Scientist: The target is restriction endonuclease subunit S from Mycoplasmopsis felis, possibly just one domain of it: MNYELKDIQWGEYRIGDLFEKIKTNNIYKNVEPGDLPATTALLTNNQLGRYVNRKNATILKNVFSATANGTGRAFYQPFDFTVLQDSYAFKFKDKKINIKNIHPFIVCVLNTVYAKYDWGNKSGWEKVKMILLNYQQKIIK

The starting binder is: MPRPRLVIYETHEPLPDGVVRVTVSAYLLDPDGREELILRASVEIPRADLARPPQPSRREFPLD

Colleague: Every structure and outcome here is computed, with no laboratory measurement behind it.

Scientist: The first step mutates binder isoleucine 8 to leucine and alanine 41 to lysine. Ile8 rests on target Pro104 and Phe105, and Ala41 on Val109. Is that a help, a hindrance, or neither for binding?

Colleague: A large predicted hindrance, so the starting design remains the current lead. Leu8 keeps the same partners. Lys41 reaches target Leu133, Asn134 and Tyr135, but binder residues 38 and 40 lose their backbone hydrogen bonds to the target. The long lysine may pry the paired strands apart.

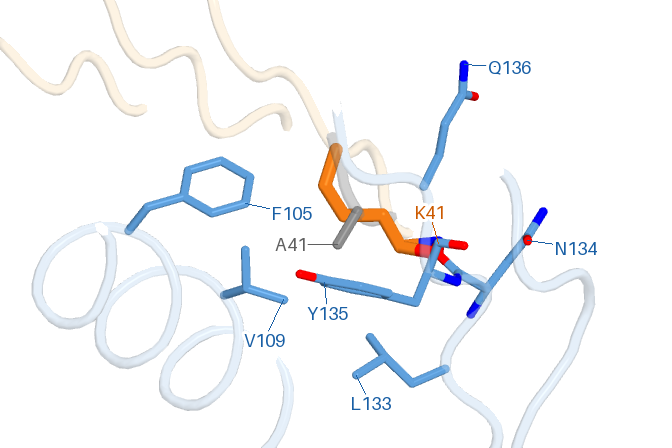
Alanine 41 to lysine near Val109 and Tyr135, with the old side chain gray, the new one orange and target residues blue. In every panel, a dashed line is a polar contact in that particular model; some don't hold up in repeat predictions, and the text doesn't count them.

Scientist: How would arginine 40 to lysine and aspartate 49 to glutamate change the interaction? Arg40 bonds to target Gln136, and Asp49 only grazes Lys116.

Colleague: They are predicted to strengthen it, and this becomes the current lead. Lys40 keeps the backbone bond, while the longer Glu49 forms a salt bridge with target Lys116. Binder Leu50 and Arg52 also engage the target, so better seating of that loop may explain the gain.

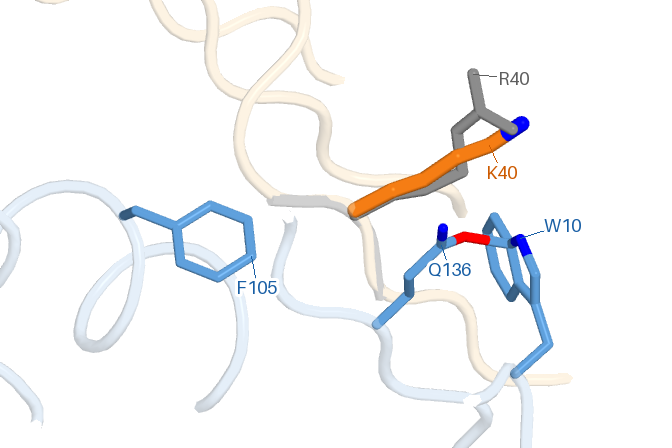
Arginine 40 to lysine beside target Gln136.

Scientist: Is alanine 26 to tyrosine with alanine 41 to tyrosine an improvement or a regression? Ala26 touches target Phe105, and Ala41 touches Val109 and Tyr135.

Colleague: A severe predicted regression. Both rings find contacts, including a hydrogen bond from Tyr26 to target Thr112, but the binder shifts and its Leu6 and Ile8 leave target Pro104. There is probably too little room for both rings.

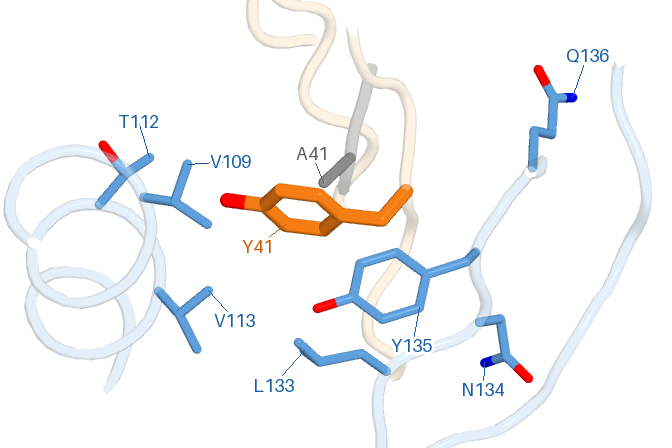
Alanine 41 to tyrosine near target Val109, Val113 and Tyr135.

Scientist: Do leucine 28 to methionine and leucine 39 to histidine make the association less stable? Leu28 meets target Tyr3, while Leu39 sits among Ile102, Phe105, Tyr135 and Gln137.

Colleague: No, predicted stability is about the same, and the current lead stays. Met28 has no lasting contact, suggesting that position matters little. His39 keeps leucine's neighbors and hydrogen-bonds to target Tyr135, which may offset its greater polarity.

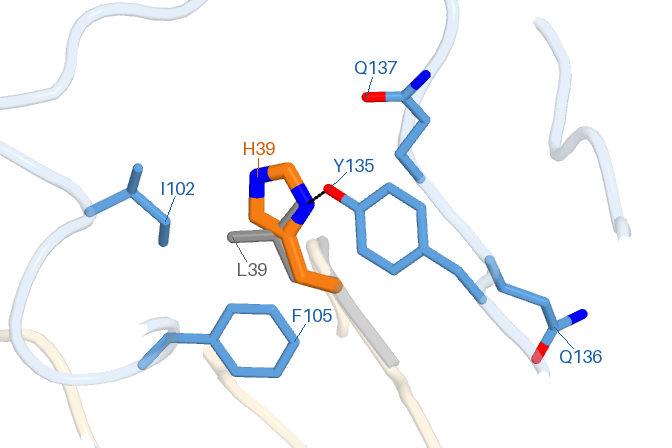
Leucine 39 to histidine among target Ile102, Phe105 and Tyr135.

Scientist: Explain whether isoleucine 8 to serine with leucine 39 to isoleucine gains or loses affinity. Ile8 now covers target Pro104, Phe105 and Cys108, and Leu39 occupies that Ile102 and Phe105 pocket.

Colleague: It loses a great deal of predicted affinity. Ser8 retains only target Phe105, and Ile39 gives up Phe105 and Gln137. Both mutations thin the hydrophobic packing against the target helix, so either could be responsible.

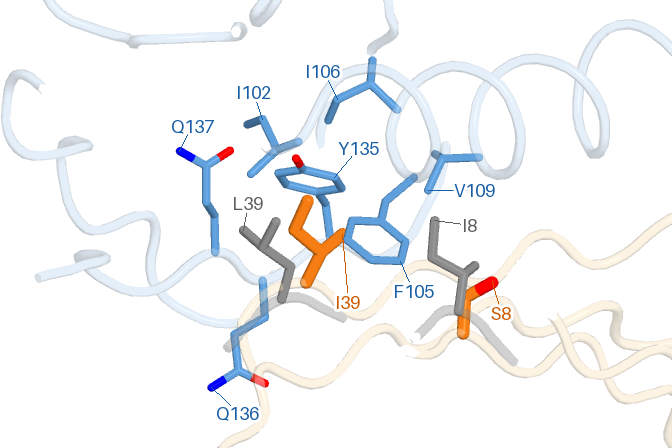
Leucine 39 to isoleucine and isoleucine 8 to serine, with target Ile102, Phe105 and Tyr135.

Scientist: What's your verdict on lysine 40 to arginine and arginine 52 to tryptophan? Lys40 pairs with target Gln136, and Arg52 hydrogen-bonds to the backbone of Gly72, Tyr114, Ala115 and Tyr117.

Colleague: A hindrance, by prediction. Arg40 regains its extra contact with target Gln136. Trp52 lies against the target but drops the bonds to Tyr114 and Tyr117. A ring probably cannot match arginine's spread of hydrogen-bond donors.

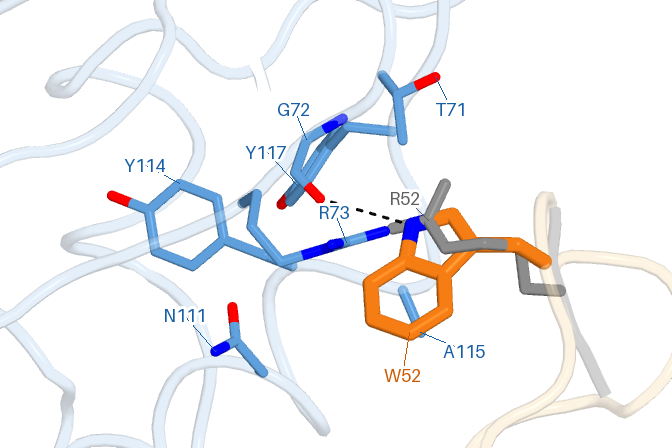
Arginine 52 to tryptophan near target Thr71, Arg73 and Tyr114.

Scientist: How would glutamate 49 to lysine and phenylalanine 61 to tyrosine affect binding? Glu49 has its salt bridge to target Lys116, and Phe61 leans on Pro104.

Colleague: They likely wouldn't change predicted binding, so neither is kept. Tyr61 stays on target Pro104, and Lys49 bridges to Asp118 instead. With both charges nearby on the target, either charge seems able to find a partner.

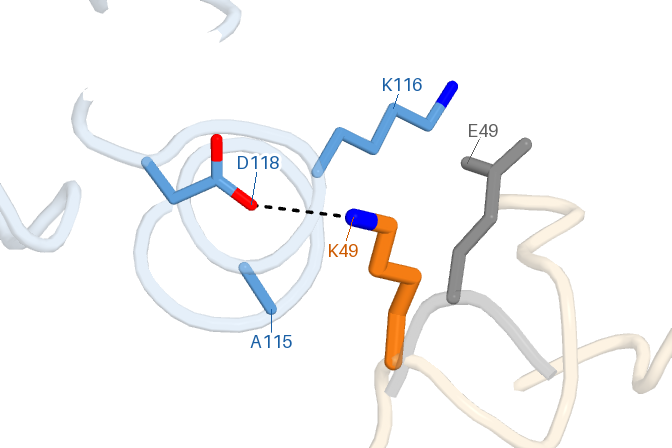
Glutamate 49 to lysine near target Lys116 and Asp118, with the old binder overlaid on the new pose.

Scientist: Is isoleucine 38 to valine with lysine 40 to leucine an improvement or a regression? The originals form backbone bonds with target Lys138 and Gln136, respectively, and Ile38 also touches Ile140.

Colleague: Neither; it is predicted to perform on par, and the current lead stands. Both backbone bonds survive, and Val38 still meets target Ile140. Strand pairing uses main-chain atoms, which probably explains the tolerance.

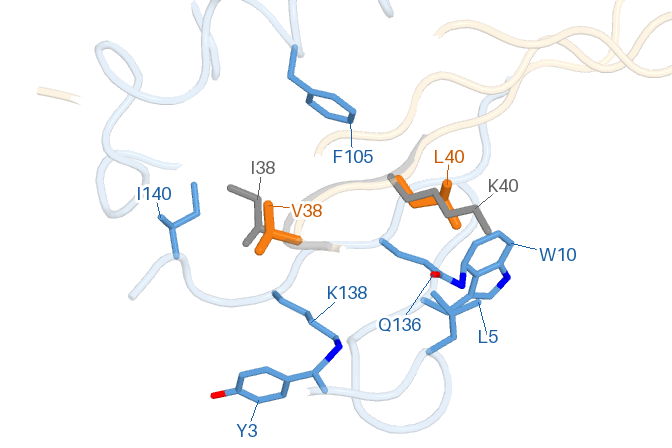
Isoleucine 38 to valine and lysine 40 to leucine, alongside target Gln136, Lys138 and Ile140.

Scientist: Do valine 24 to aspartate and alanine 26 to methionine destabilize the association? Both originals contact target Phe105, and Val24 also meets Cys108 and Val109.

Colleague: Yes, the modelled association becomes less stable. Asp24 keeps the same neighbors and Met26 adds target Ile102, but binder Leu6 leaves Pro104. Burying a carboxylate against nonpolar residues is probably costly, and methionine may crowd the site.

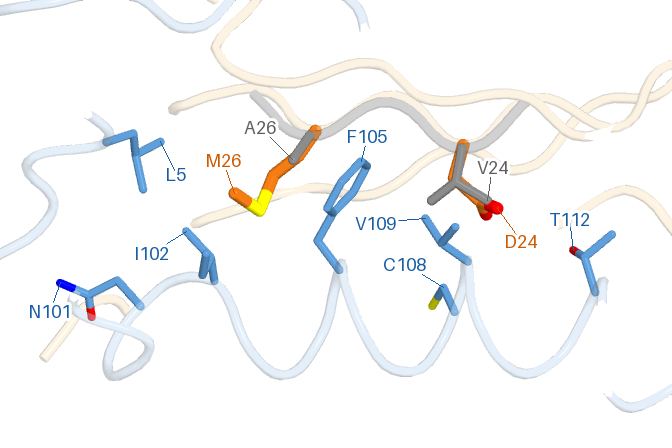
Valine 24 to aspartate and alanine 26 to methionine, facing target Phe105, Cys108 and Val109.

Scientist: Does affinity rise or fall with alanine 26 to lysine and glutamate 49 to glutamine? These are the residues against target Phe105 and Lys116, respectively.

Colleague: Predicted affinity falls sharply. Lys26 bonds to the backbone of target Asn101, while Gln49 trades the salt bridge for a hydrogen bond. Binder Leu6, Leu39 and Leu63 lose packing, suggesting that the lysine disturbs the fit, though glutamine may contribute.

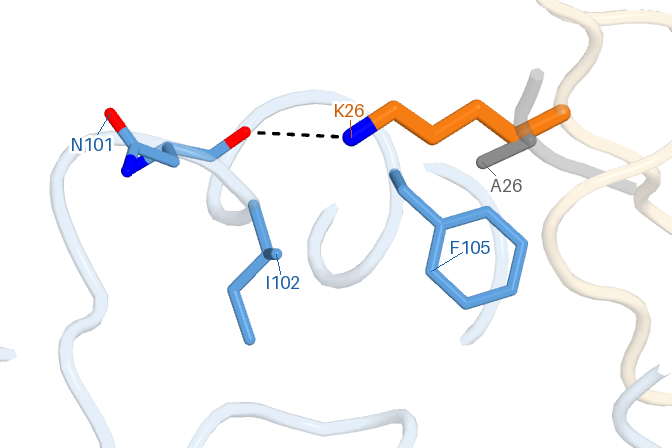
Alanine 26 to lysine near target Asn101, Ile102 and Phe105.

Scientist: Are alanine 51 to serine and arginine 52 to glutamate a help or a hindrance? Both originals make backbone bonds to target Ala115, and Arg52 has its wider network.

Colleague: A predicted hindrance. Neither new residue holds a steady contact with the target. Glutamate's side chain cannot donate hydrogen bonds to backbone carbonyls as arginine's does, which may release this part of the loop.

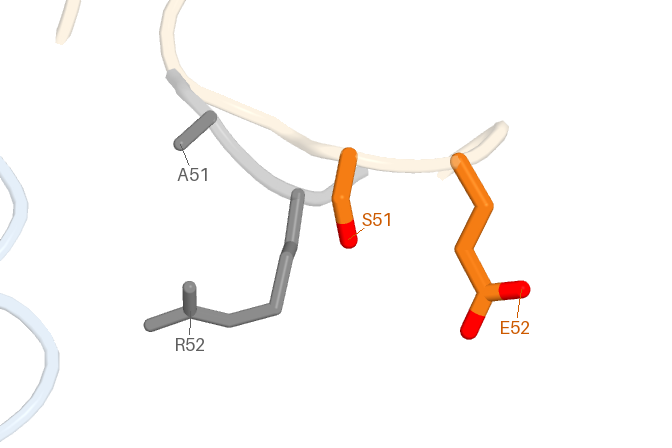
Arginine 52 to glutamate and alanine 51 to serine, with the old binder overlaid on the new pose and no target residue close enough to draw.

Scientist: What would isoleucine 8 to glutamate and arginine 52 to glutamine do? Ile8 covers the target's Pro104 patch, and Arg52 grips the backbone around Tyr114.

Colleague: They would greatly weaken the predicted interaction. Glu8 loses target Pro104 and puts charge beside Phe105 and Cys108, while Gln52 makes no lasting contact. Separate footholds seem to suffer at once.

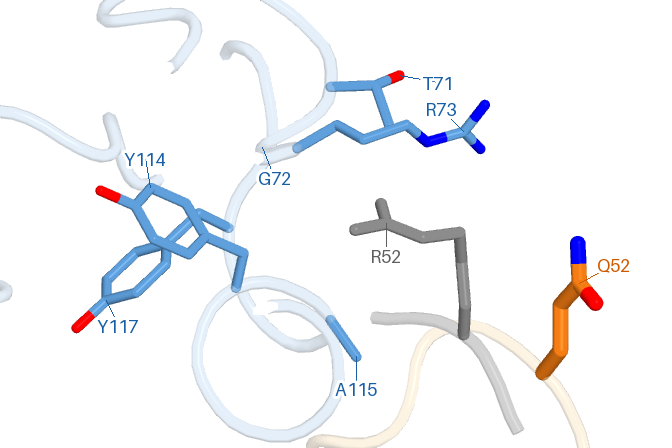
Arginine 52 to glutamine, with target Gly72, Tyr114 and Tyr117.

Scientist: Is isoleucine 38 to leucine with alanine 41 to glutamate an improvement or a regression? Ile38 contacts target Lys138 and Ile140, and Ala41 faces Val109 and Tyr135.

Colleague: A large predicted regression. Leu38 loses the backbone bond and touches target Leu5 instead, while Glu41 presses against Phe105 and Val109. As in the other steps that enlarge residue 41, crowding is plausible, here with buried charge added.

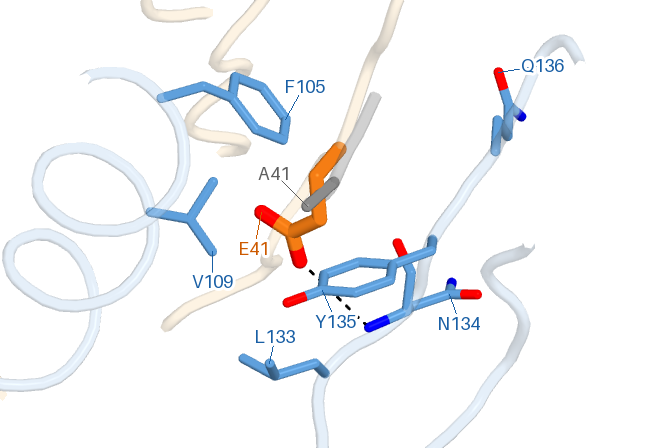
Alanine 41 to glutamate near target Phe105, Val109 and Tyr135.

Scientist: Do valine 24 to phenylalanine and leucine 39 to arginine make the complex less stable? The originals flank target Phe105.

Colleague: Yes, it is predicted to be less stable. Phe24 keeps valine's partners and Arg39 hydrogen-bonds to target Tyr135, but binder Glu36 loses its salt bridge to Lys138 and Ile8 leaves Cys108. The added bulk may strain a snug fit.

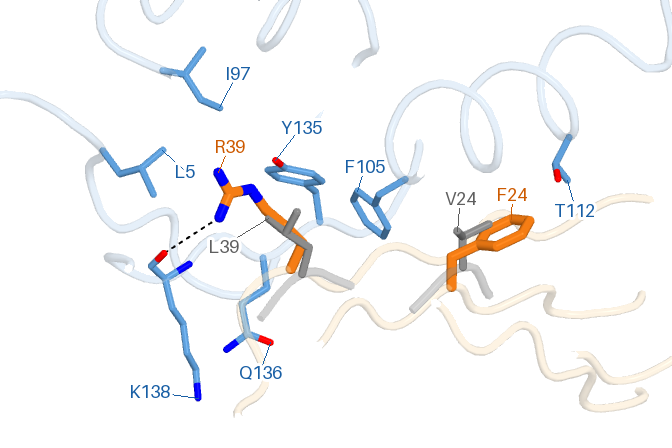
Leucine 39 to arginine and valine 24 to phenylalanine, near target Phe105, Thr112 and Tyr135.

Scientist: Explain whether valine 43 to aspartate with arginine 52 to threonine gains or loses affinity. Val43 only brushes target Thr112 and residues 131 to 133, while Arg52 has its backbone network.

Colleague: It loses heavily in predicted affinity. Asp43 forms a salt bridge with target Lys116, but binder Glu49 loses its own. Thr52 keeps only the backbone bond to target Ala115, probably being too short for the rest.

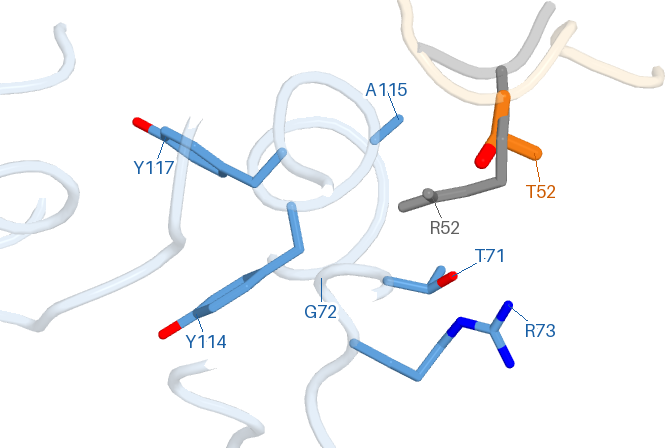
Arginine 52 to threonine near target Tyr114, Ala115 and Tyr117.

Scientist: What's your verdict on leucine 6 to tryptophan and leucine 37 to asparagine? Leu6 rests on target Pro104, and Leu37 hardly reaches Lys138.

Colleague: A hindrance to predicted binding. Trp6 exchanges target Pro104 for Tyr3 and Asn101, Asn37 stays peripheral, and binder Glu36 loses its salt bridge. The new contacts apparently fail to compensate.

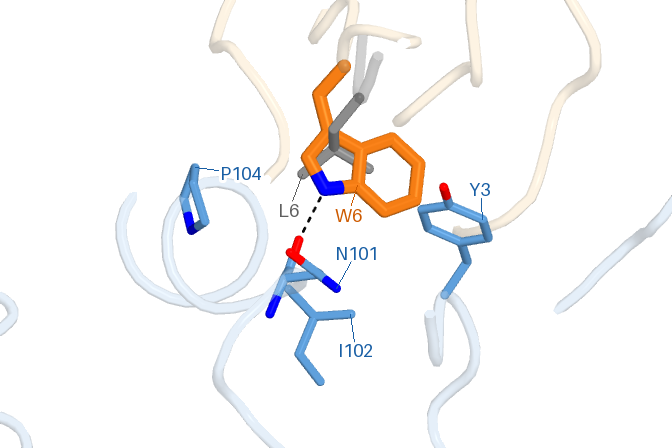
Leucine 6 to tryptophan near target Tyr3, Asn101 and Pro104.

Scientist: How would isoleucine 8 to threonine and glutamate 49 to glutamine change things? Ile8 spans target Pro104, Phe105 and Cys108, and Glu49 pairs with Lys116.

Colleague: They would weaken predicted binding considerably. Thr8 keeps only target Phe105, and Gln49 again makes just a hydrogen bond to Lys116. A hydroxyl probably suits the nonpolar patch poorly, although the lost charge could also matter.

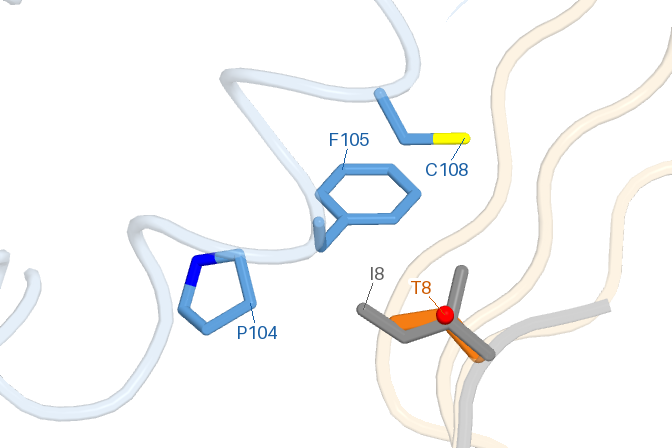
Isoleucine 8 to threonine, with target Pro104, Phe105 and Cys108.

Scientist: Is isoleucine 8 to valine with phenylalanine 61 to tyrosine an improvement or a regression? Both originals touch target Pro104, and Ile8 also meets Phe105 and Cys108.

Colleague: A predicted improvement, making this the current lead. Both residues keep their partners, so the contacts don't explain the gain. Valine resembles threonine in shape but is nonpolar, and may fit more comfortably than isoleucine. Tyr61 appeared earlier in a neutral pair, but neither mutation is tested alone.

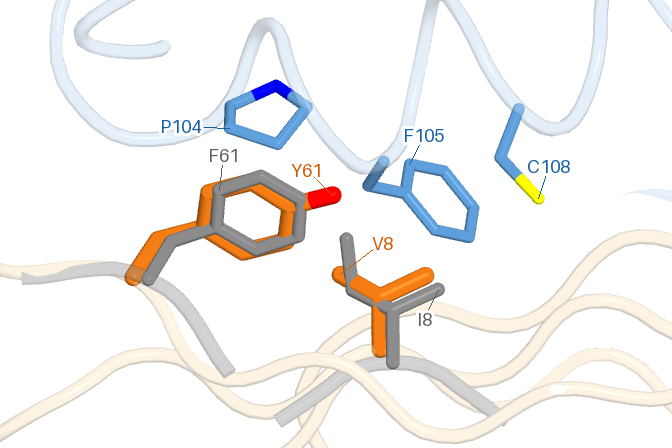
Isoleucine 8 to valine and phenylalanine 61 to tyrosine, against target Pro104, Phe105 and Cys108.

Scientist: Which design is best overall?

Colleague: That one, carrying Val8, Lys40, Glu49 and Tyr61. It is predicted to bind far better than the start, with a confidently modelled interface: MPRPRLVVYETHEPLPDGVVRVTVSAYLLDPDGREELILKASVEIPRAELARPPQPSRREYPLD

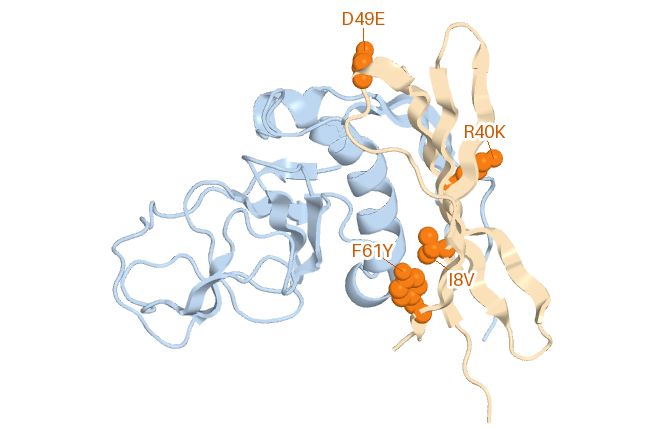
The final complex, with the target pale blue, the binder pale orange and side chains that differ from the start as orange spheres.

Scientist: So what does this target want from a binder?

Colleague: The mutations come in pairs, so individual preferences are inferred. The predictions favor compact nonpolar residues against the target helix bearing Pro104, Phe105, Cys108 and Val109: binder Leu6, Val8 and Val24, with alanines at 26 and 41. Leucine suits position 39, histidine seems tolerated there, and an aromatic ring at 61 covers target Pro104.

They also favor backbone pairing of binder residues 38, 40 and 42 with target Lys138, Gln136 and Asn134, with some side-chain freedom at 38 and 40. In the binder's loop, they favor a charged residue at 49 and arginine at 52, bonding to the target backbone around Gly72 and Tyr114.

They argue against polar residues at binder position 8, charge or bulk at 24, enlarging 26 or 41, and replacing Arg52, even when the substitute offers new contacts.